Q: What is the target, and where does the binder sit?

A: It is a DUF3575 domain-containing protein from a Gemmatimonadales bacterium, possibly just one domain. The site is a largely hydrophobic face of strands, edged by an arginine-bearing loop. Two helices of an 89-residue minibinder lie across it. All structures and outcomes here are computed predictions, untested by experiment.

Q: The target sequence is MSWRWARVLAAAAPLVARELPAQQVTELGVQAVGTASDPSMVTVAGYGALRASRRLRLSLAAGLGGSDGRIAGRGELLAHFLLAPGARRGIGGYAAAGVAATGGPVDQGYLVLTLGVESRPGTGSGWFLEAGVGGGARLAAGYRWRRFPAWWPLAQ

The starting binder, our first baseline, is KKKEDEEDKKELKLFKFIMKLFKKIFKKIMKSSDKKNKESKKFLKIQFKIFNKLEKIFIKLIDKFLDFDDDFDDDDDFDDDDEDDKKKK

Here is the predicted structure of the unmutated complex.
């Protein structure tokens, strides 16, 4: 049931990213996501993201982990709103909203709303942390790798 | 500077639109997904109540970050109050 939606979302995002070769900031990363609910869930996910505009970033994640002692999965499709889009070093903040789907002990969809901070947003690698809601309280931490087009410093 | 504020307002409006789109898609999925979700209306209401509350806080926070319409902050234009639910009080 909810797995069909997760598969559709996971398949669509890479195709969209491929249509825009080197036109945008692209990103790959890994993250651990924990949600405090009944039952709680912890997953480790890979994700891809692309910058749609100066402040908007779209991301699609798929992960596996555990919930209630069983294997569980979680997919997320988020839109990020960057609070400091020109930041290159230091800490950048963002808000994100979207949808999530879980599978395993609980097959359910959720709305996601979260805030995040990331290190050195204008560099090729860094960490990030997120806190919000999305199947209960949601905490995420991860590491990402970004590729910037050659004109990116001029656009900022 | 004024140009940048106008672009930021457009991007925030687009972000708000995307959030509305996510809510509509989620509502449609939950209504049609299955029958064991007779509790889904209750669950859906709780999720939307929490999400809408936090959304307002997030938008206010973003507005402060953008330093945008501090003049008249309560002209929110709640243009979202169309006929989302056919029942009005």
């Amino acid at each position: 049931m909810s797995w069909r939606w997760a598969r559709v979302l996971a398949a669509a995002a890479p195709l969209v990213a491929r249509e825009l070769p080197a036109q945008q900031v692209t990103e790959l990363g890994v993250q651990a996501v924990g949600t405090a609910s009944d039952p709680s869930m912890v997953t480790v996910a890979g994700y891809g993201a692309l910058r749609a505009s100066r402040r908007l970033r779209l991301s699609l994640a798929a992960g596996l982990g555990g919930s209630d002692g069983r294997i569980a999965g979680r997919g997320e499709l988020l839109a990020h709103f960057l609070l400091a889009p020109g930041a290159r070093r230091g800490i950048g903040g963002y808000a994100a909203a979207g949808v999530a789907a879980t599978g395993g002990p609980v097959d359910q969809g959720y709305l996601v709303l979260t805030l995040g901070v990331e290190s050195r947003p204008g560099t090729g690698s860094g960490w990030f942390l997120e806190a919000g809601v999305g199947g209960g309280a949601r905490l995420a931490a991860g590491y990402r790798w970004r590729r910037f087009p050659a004109w990116w410093p001029l656009a900022q | 500077k004024k140009k940048e504020d106008e672009e930021d307002k457009k991007e925030l409006k687009l972000f708000k639109f995307i959030m509305k789109l996510f809510k509509k898609i989620f509502k449609k999925i939950m209504k049609s997904s299955d029958k064991k979700n007779k509790e889904s209306k209750k669950f859906l209401k709780i999720q939307f109540k929490i999400f809408n509350k936090l959304e307002k806080i997030f938008i206010k926070l973003i507005d402060k970050f953008l330093d945008f319409d501090d003049d008249f902050d309560d002209d929110d234009d709640f243009d979202d109050d169309d006929e989302d639910d056919k029942k009005k009080k």

What does F58W do in the binder's second helix?

A: It is predicted to bind worse. Binder Phe58 rests against target Ala95, Leu113, Thr114 and Leu115. Tryptophan loses Ala95, suggesting that the larger ring fits less well.

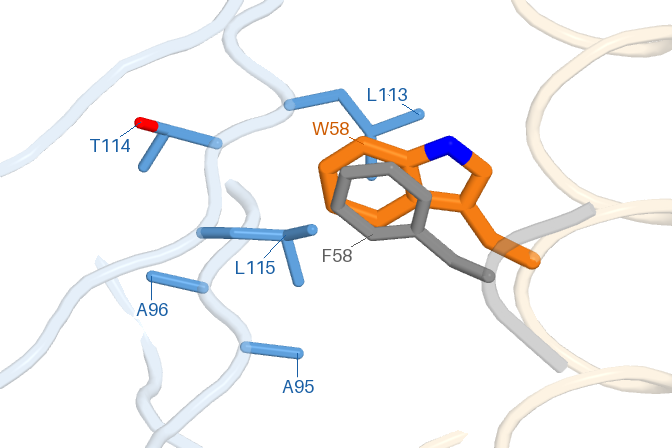
F58W near target Ala95 and Leu113 to Leu115, with the old side chain gray, the new one orange and target residues blue. Throughout, dashed lines are the polar contacts of just the one model drawn; some don't hold up in repeat predictions, and the text doesn't count them.

Q: What about E4R, S33K and F58K together?

A: The calculation disfavors them, and the binder's placement becomes uncertain. Binder Glu4 only grazes target Arg54, and binder Ser33 has no stable partner. Putting lysine's charge into Phe58's hydrophobic site is a plausible cause, though not isolated.

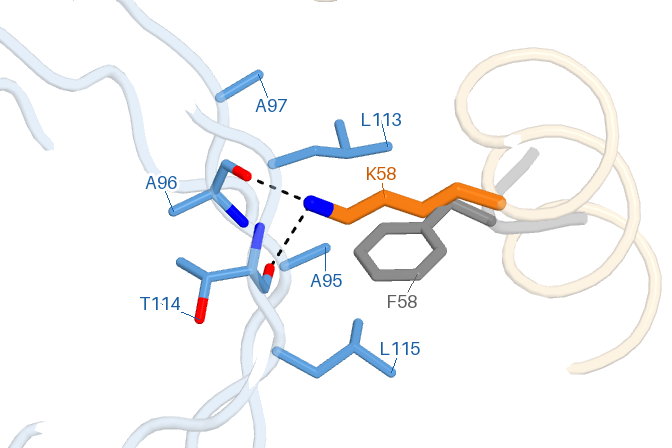
F58K near target Ala95 to Ala97 and Leu113 to Leu115.

Q: And F58L alone?

A: Predicted binding is about unchanged, so the baseline stays. Leucine gives up target Thr114 but keeps Ala95, Leu113 and Leu115. An aromatic ring appears unnecessary here.

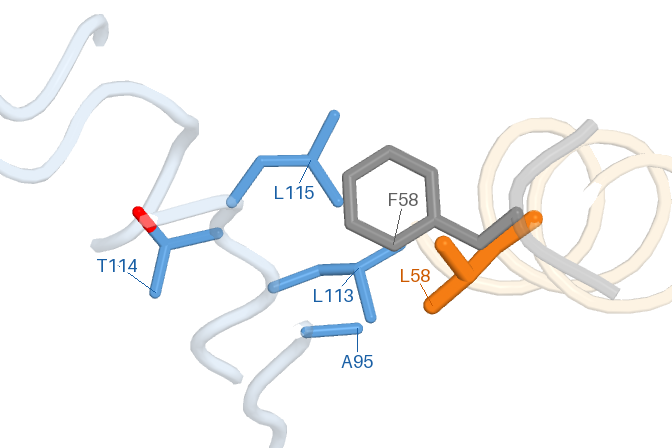
F58L with target Ala95, Leu113, Thr114 and Leu115.

Q: How does S33L, at the end of the first helix, fare?

A: It is predicted to bind better and becomes the baseline. Serine has no stable contact, whereas leucine reaches target Asp107 and Gln108. Binder Ile25 and Ile29 also gain target Val99, and binder Met30 gains target Gln108, although binder Gln47 leaves target Tyr110. The larger hydrophobic side chain seems to settle this end of the helix onto the target.

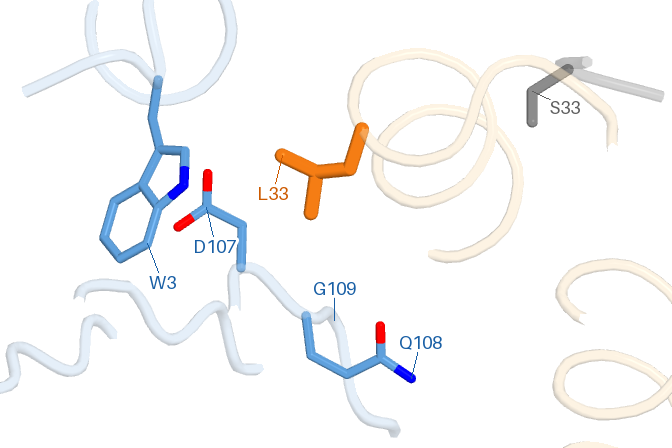
S33L near target Trp3, Asp107, Gln108 and Gly109, with the old binder overlaid on the new pose.

Q: What happens with K23E, I25V and E83D?

A: This variant is far less likely to bind, by the model. Binder residue 23 only brushes target Leu111 either way, and binder residue 83 stays unengaged. The shorter Val25 loses target Val99, and binder Met30 loses target Gln108. That lost packing may matter, but so may the charge reversal.

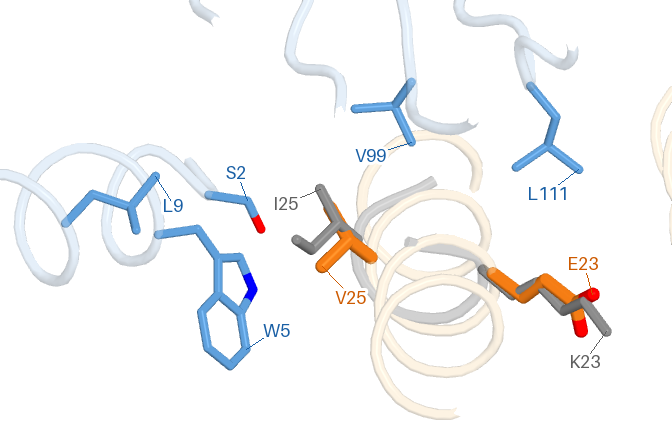
I25V and K23E near target Trp5, Val99 and Leu111.

Q: And K2E?

A: The calculation is essentially indifferent, and the baseline stands. Neither side chain at this end of the binder holds a target contact, which probably explains the tolerance.

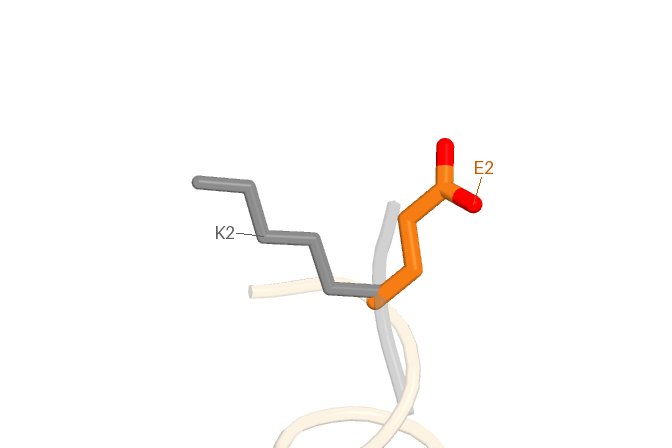
K2E, with no target residue close enough to draw.

Q: What of D8E, Q47R and L66A?

A: They are predicted to bind worse. Binder Asp8 forms salt bridges with target Arg54 and Arg55, while glutamate keeps only Arg55. Binder residue 47 shifts its hydrogen bond from the target backbone at Leu111 to Gly109. Binder Ala66 gains a backbone hydrogen bond to target Arg55, but binder Ile29 and Phe43 lose their packing. No single mutation can be blamed.

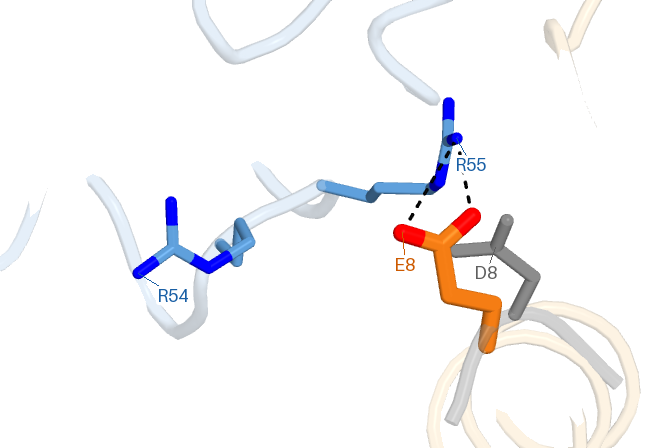
D8E beside target Arg54 and Arg55.

Q: What does M19L do?

A: The calculation disfavors it. Both side chains touch target Ala97, but binder Phe15 loses target Ala96 and binder Phe22 loses target Val99. Branched leucine may shift its neighbors where flexible methionine accommodates them.

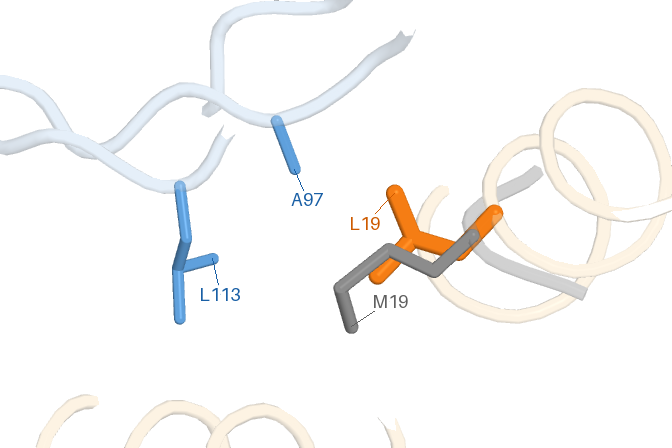
M19L near target Ala97 and Leu113.

Q: And F22N, M30I and E83Y?

A: Predicted binding is much worse. Binder Phe22 spans target Leu77 to Ala79 and Ala97 to Val99, whereas asparagine meets only Gly98 and Leu111. Binder Ile30 drops methionine's contacts with target Gln108 and Gly109, and residue 83 remains unengaged. A polar amide probably suits this greasy patch poorly, though its effect is not separated.

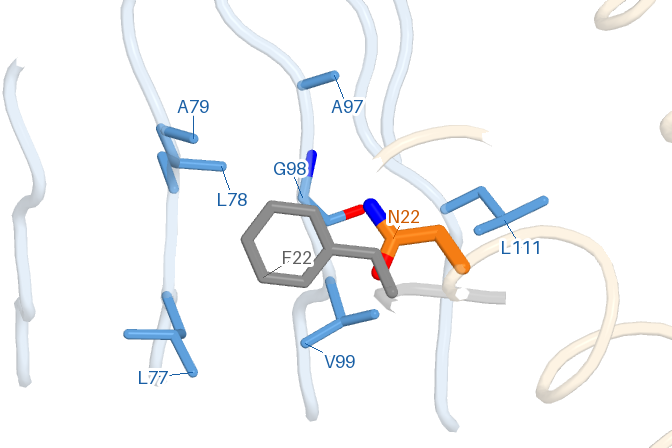
F22N among target Leu77 to Ala79, Ala97 to Val99 and Leu111.

Q: How do F15M, F26D and D69Y fare?

A: They are strongly disfavored by the calculation. Binder Met15 keeps target Leu56, Ala79 and Phe81 but loses Ala96. Binder Asp26 hydrogen-bonds to the backbone of target Tyr110, yet loses Gly109 and places charge beside Leu111, a likely cost. Binder Ile29 and Phe43 also lose packing, while loop residue 69 has no stable partner.

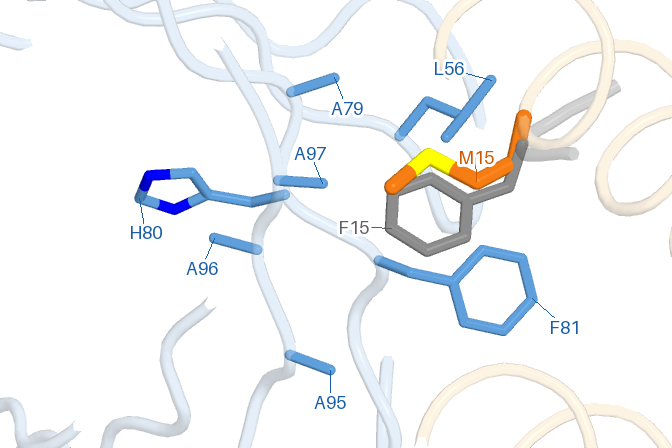
F15M near target Leu56, Ala79, Phe81 and Ala96.

Q: What about L54V?

A: By the model, binding is about as likely as before, so the baseline remains. The binder side chain trades target Val133 for Leu113, apparently an even hydrophobic exchange.

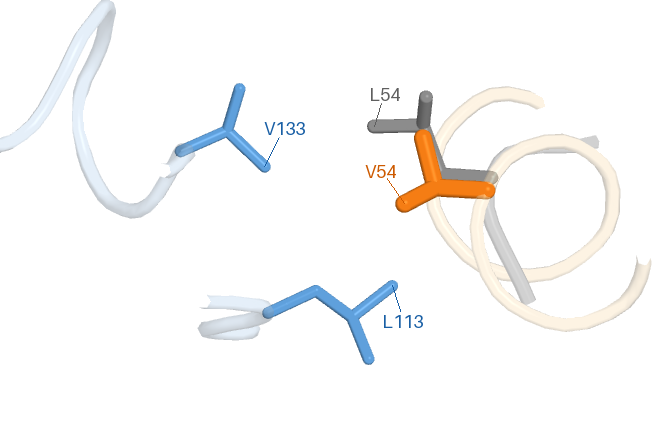
L54V with target Leu113 and Val133.

Q: And E11D, M19L and F43S?

A: The variant is predicted to bind far worse. Binder Asp11 keeps the hydrogen bond to target Ser53 and adds one to the Arg55 backbone, and binder Leu19 still meets target Ala97. Binder Ser43, however, loses phenylalanine's contacts with target Gln108 and Tyr110, and binder Ile29 and Met30 lose packing too.

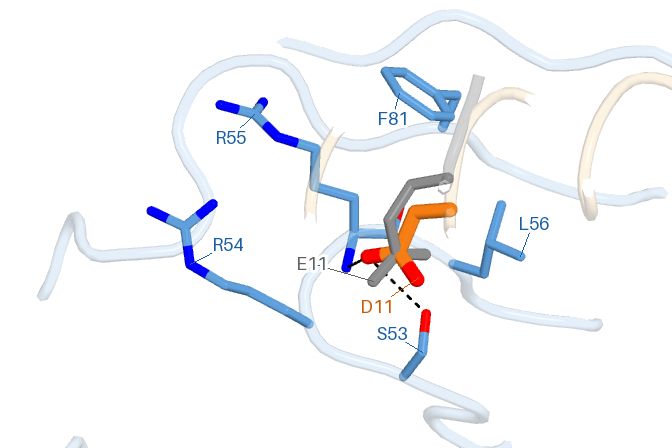
E11D near target Ser53, Arg55 and Leu56.

Q: What if E11D and M19L come with F65L instead?

A: The prediction hardly moves, and the baseline is kept. Binder Asp11 makes the same hydrogen bonds, and binder Leu65 replaces phenylalanine against target Leu83. The contrast points to F43S as the previous variant's main liability. The contacts do not explain why M19L is tolerated here but not alone.

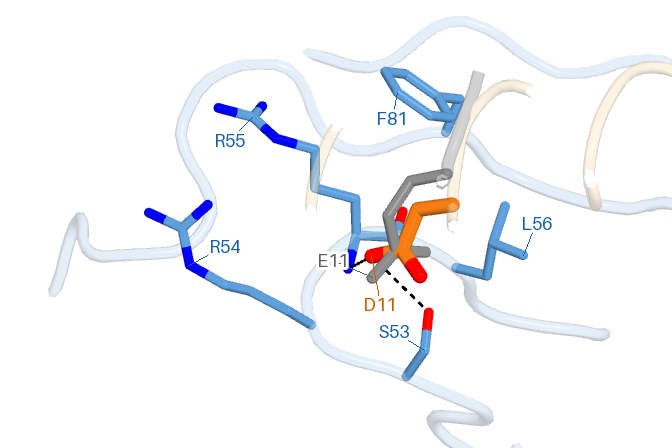
E11D near target Ser53, Arg54 and Arg55.

Q: What does I62R do?

A: It makes binding much less likely, by the model, with no reliable placement for the binder. Binder Ile62 lies against target Phe81, so arginine presumably forces charge into a hydrophobic contact.

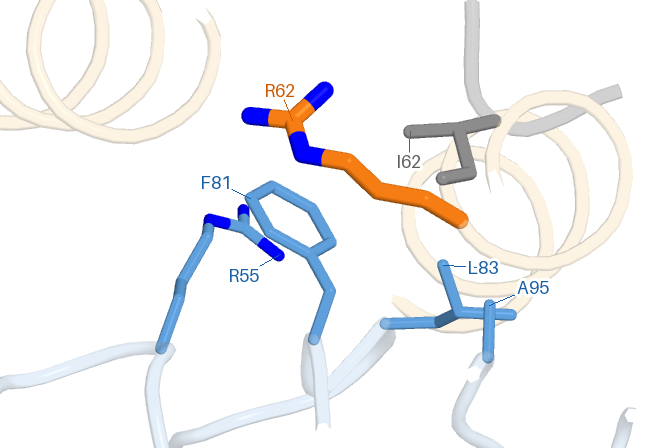
I62R near target Arg55, Phe81 and Leu83, with the variant overlaid on the earlier pose.

Q: And F22I, D34G and E55S?

A: The calculation favors this variant, which becomes the baseline. Binder Ile22 keeps only target Ala97 and Gly98 from phenylalanine's wider patch. Binder loop residue 34 has no stable contact, and binder residue 55 only skims target Leu113 either way. The contacts do not explain the gain. Removing two negative charges or loosening the loop might contribute.

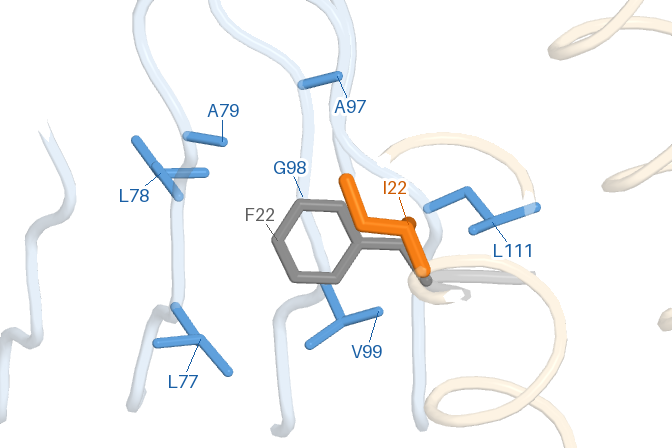
F22I near target Leu77, Ala97, Gly98 and Val99.

Q: How about E11D, L66H and F68L?

A: They are predicted to bind worse. Binder Asp11 preserves its hydrogen bonds, and loop residue 68 stays unengaged. Binder His66 hydrogen-bonds to target Arg55 but loses leucine's contact with Phe81, and binder Leu54 loses target Val133. A new salt bridge from binder Glu4 to target Arg54 apparently does not compensate.

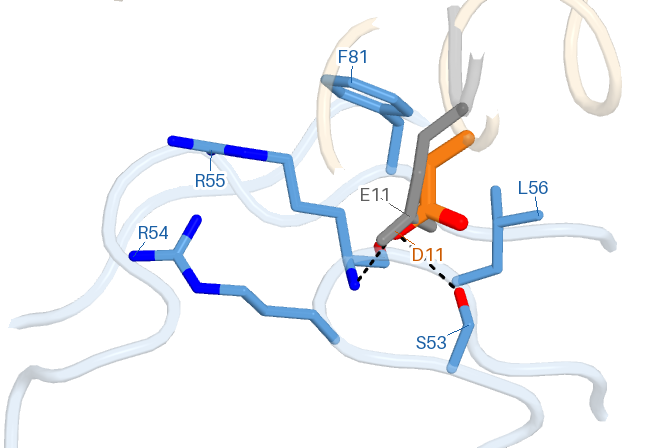
E11D beside target Ser53, Arg55 and Leu56.

Q: What happens with E11R, F26M and F58Y?

A: The calculation heavily disfavors them. Binder Arg11 still reaches target Ser53, but loses the hydrogen bond to the Arg55 backbone and brings positive charge to an already positive loop. Binder Met26 and Tyr58 keep their partners, with tyrosine adding a hydrogen bond to the target's Thr114 backbone. Repulsion or a buried hydroxyl could be responsible.

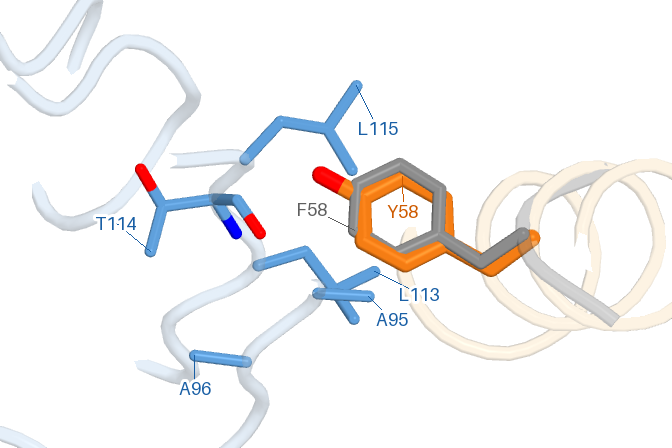
F58Y near target Ala95 and Leu113 to Leu115.

Q: And I22Q, K56M and L66H?

A: Binding is far less likely, by the model. Binder Gln22 keeps target Ala97 and Gly98 and adds a hydrogen bond to the Gly98 backbone, but again makes this position polar. Binder His66 again loses target Phe81, and binder residue 56 has no stable partner. The first two changes could both contribute.

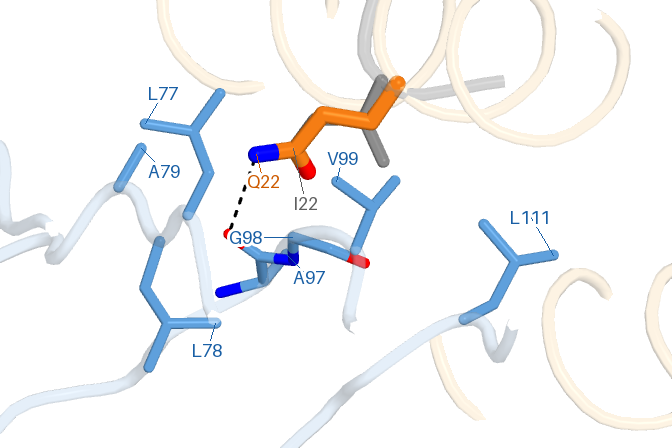
I22Q near target Ala97, Gly98 and Val99.

Q: Which design comes out best overall?

A: The one carrying S33L, F22I, D34G and E55S. It is predicted to bind far better than the start, with a confidently modelled interface. Its sequence is KKKEDEEDKKELKLFKFIMKLIKKIFKKIMKSLGKKNKESKKFLKIQFKIFNKLSKIFIKLIDKFLDFDDDFDDDDDFDDDDEDDKKKK

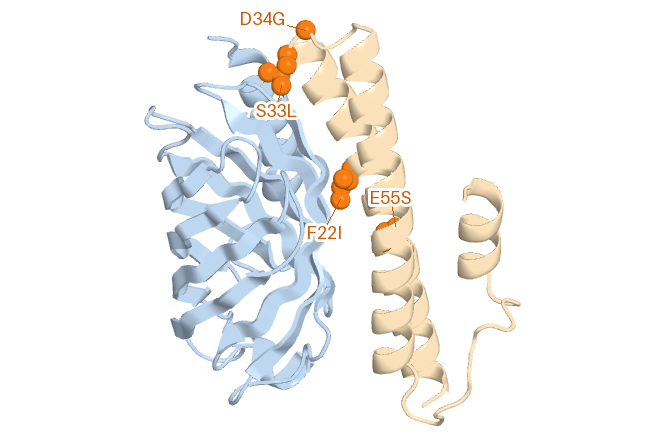
The final complex, with the target pale blue, the binder pale orange and the changed side chains as orange spheres.

Q: What does this target want from a binder?

A: The predictions favor broad hydrophobic coverage. On the first helix, binder Phe15, Met19, Ile22 and Phe26 cover the strands, while Ile25, Ile29, Met30 and Leu33 extend the interface toward target Val99 and Gln108. On the second, binder Phe43 meets target Tyr110, Phe48 and Phe51 meet target Leu111, and Ile62 and Leu66 meet target Phe81. Binder position 58 accepts phenylalanine or leucine but fares worse with tryptophan. At the edge, acidic binder residues 8 and 11 suit the target's Ser53 to Arg55 loop.

The calculations argue against charged or polar side chains in the hydrophobic contacts, most directly at binder position 62 and, from combined mutations, at 22, 26, 43 and 58. Extra hydrogen bonds do not appear to repay lost packing.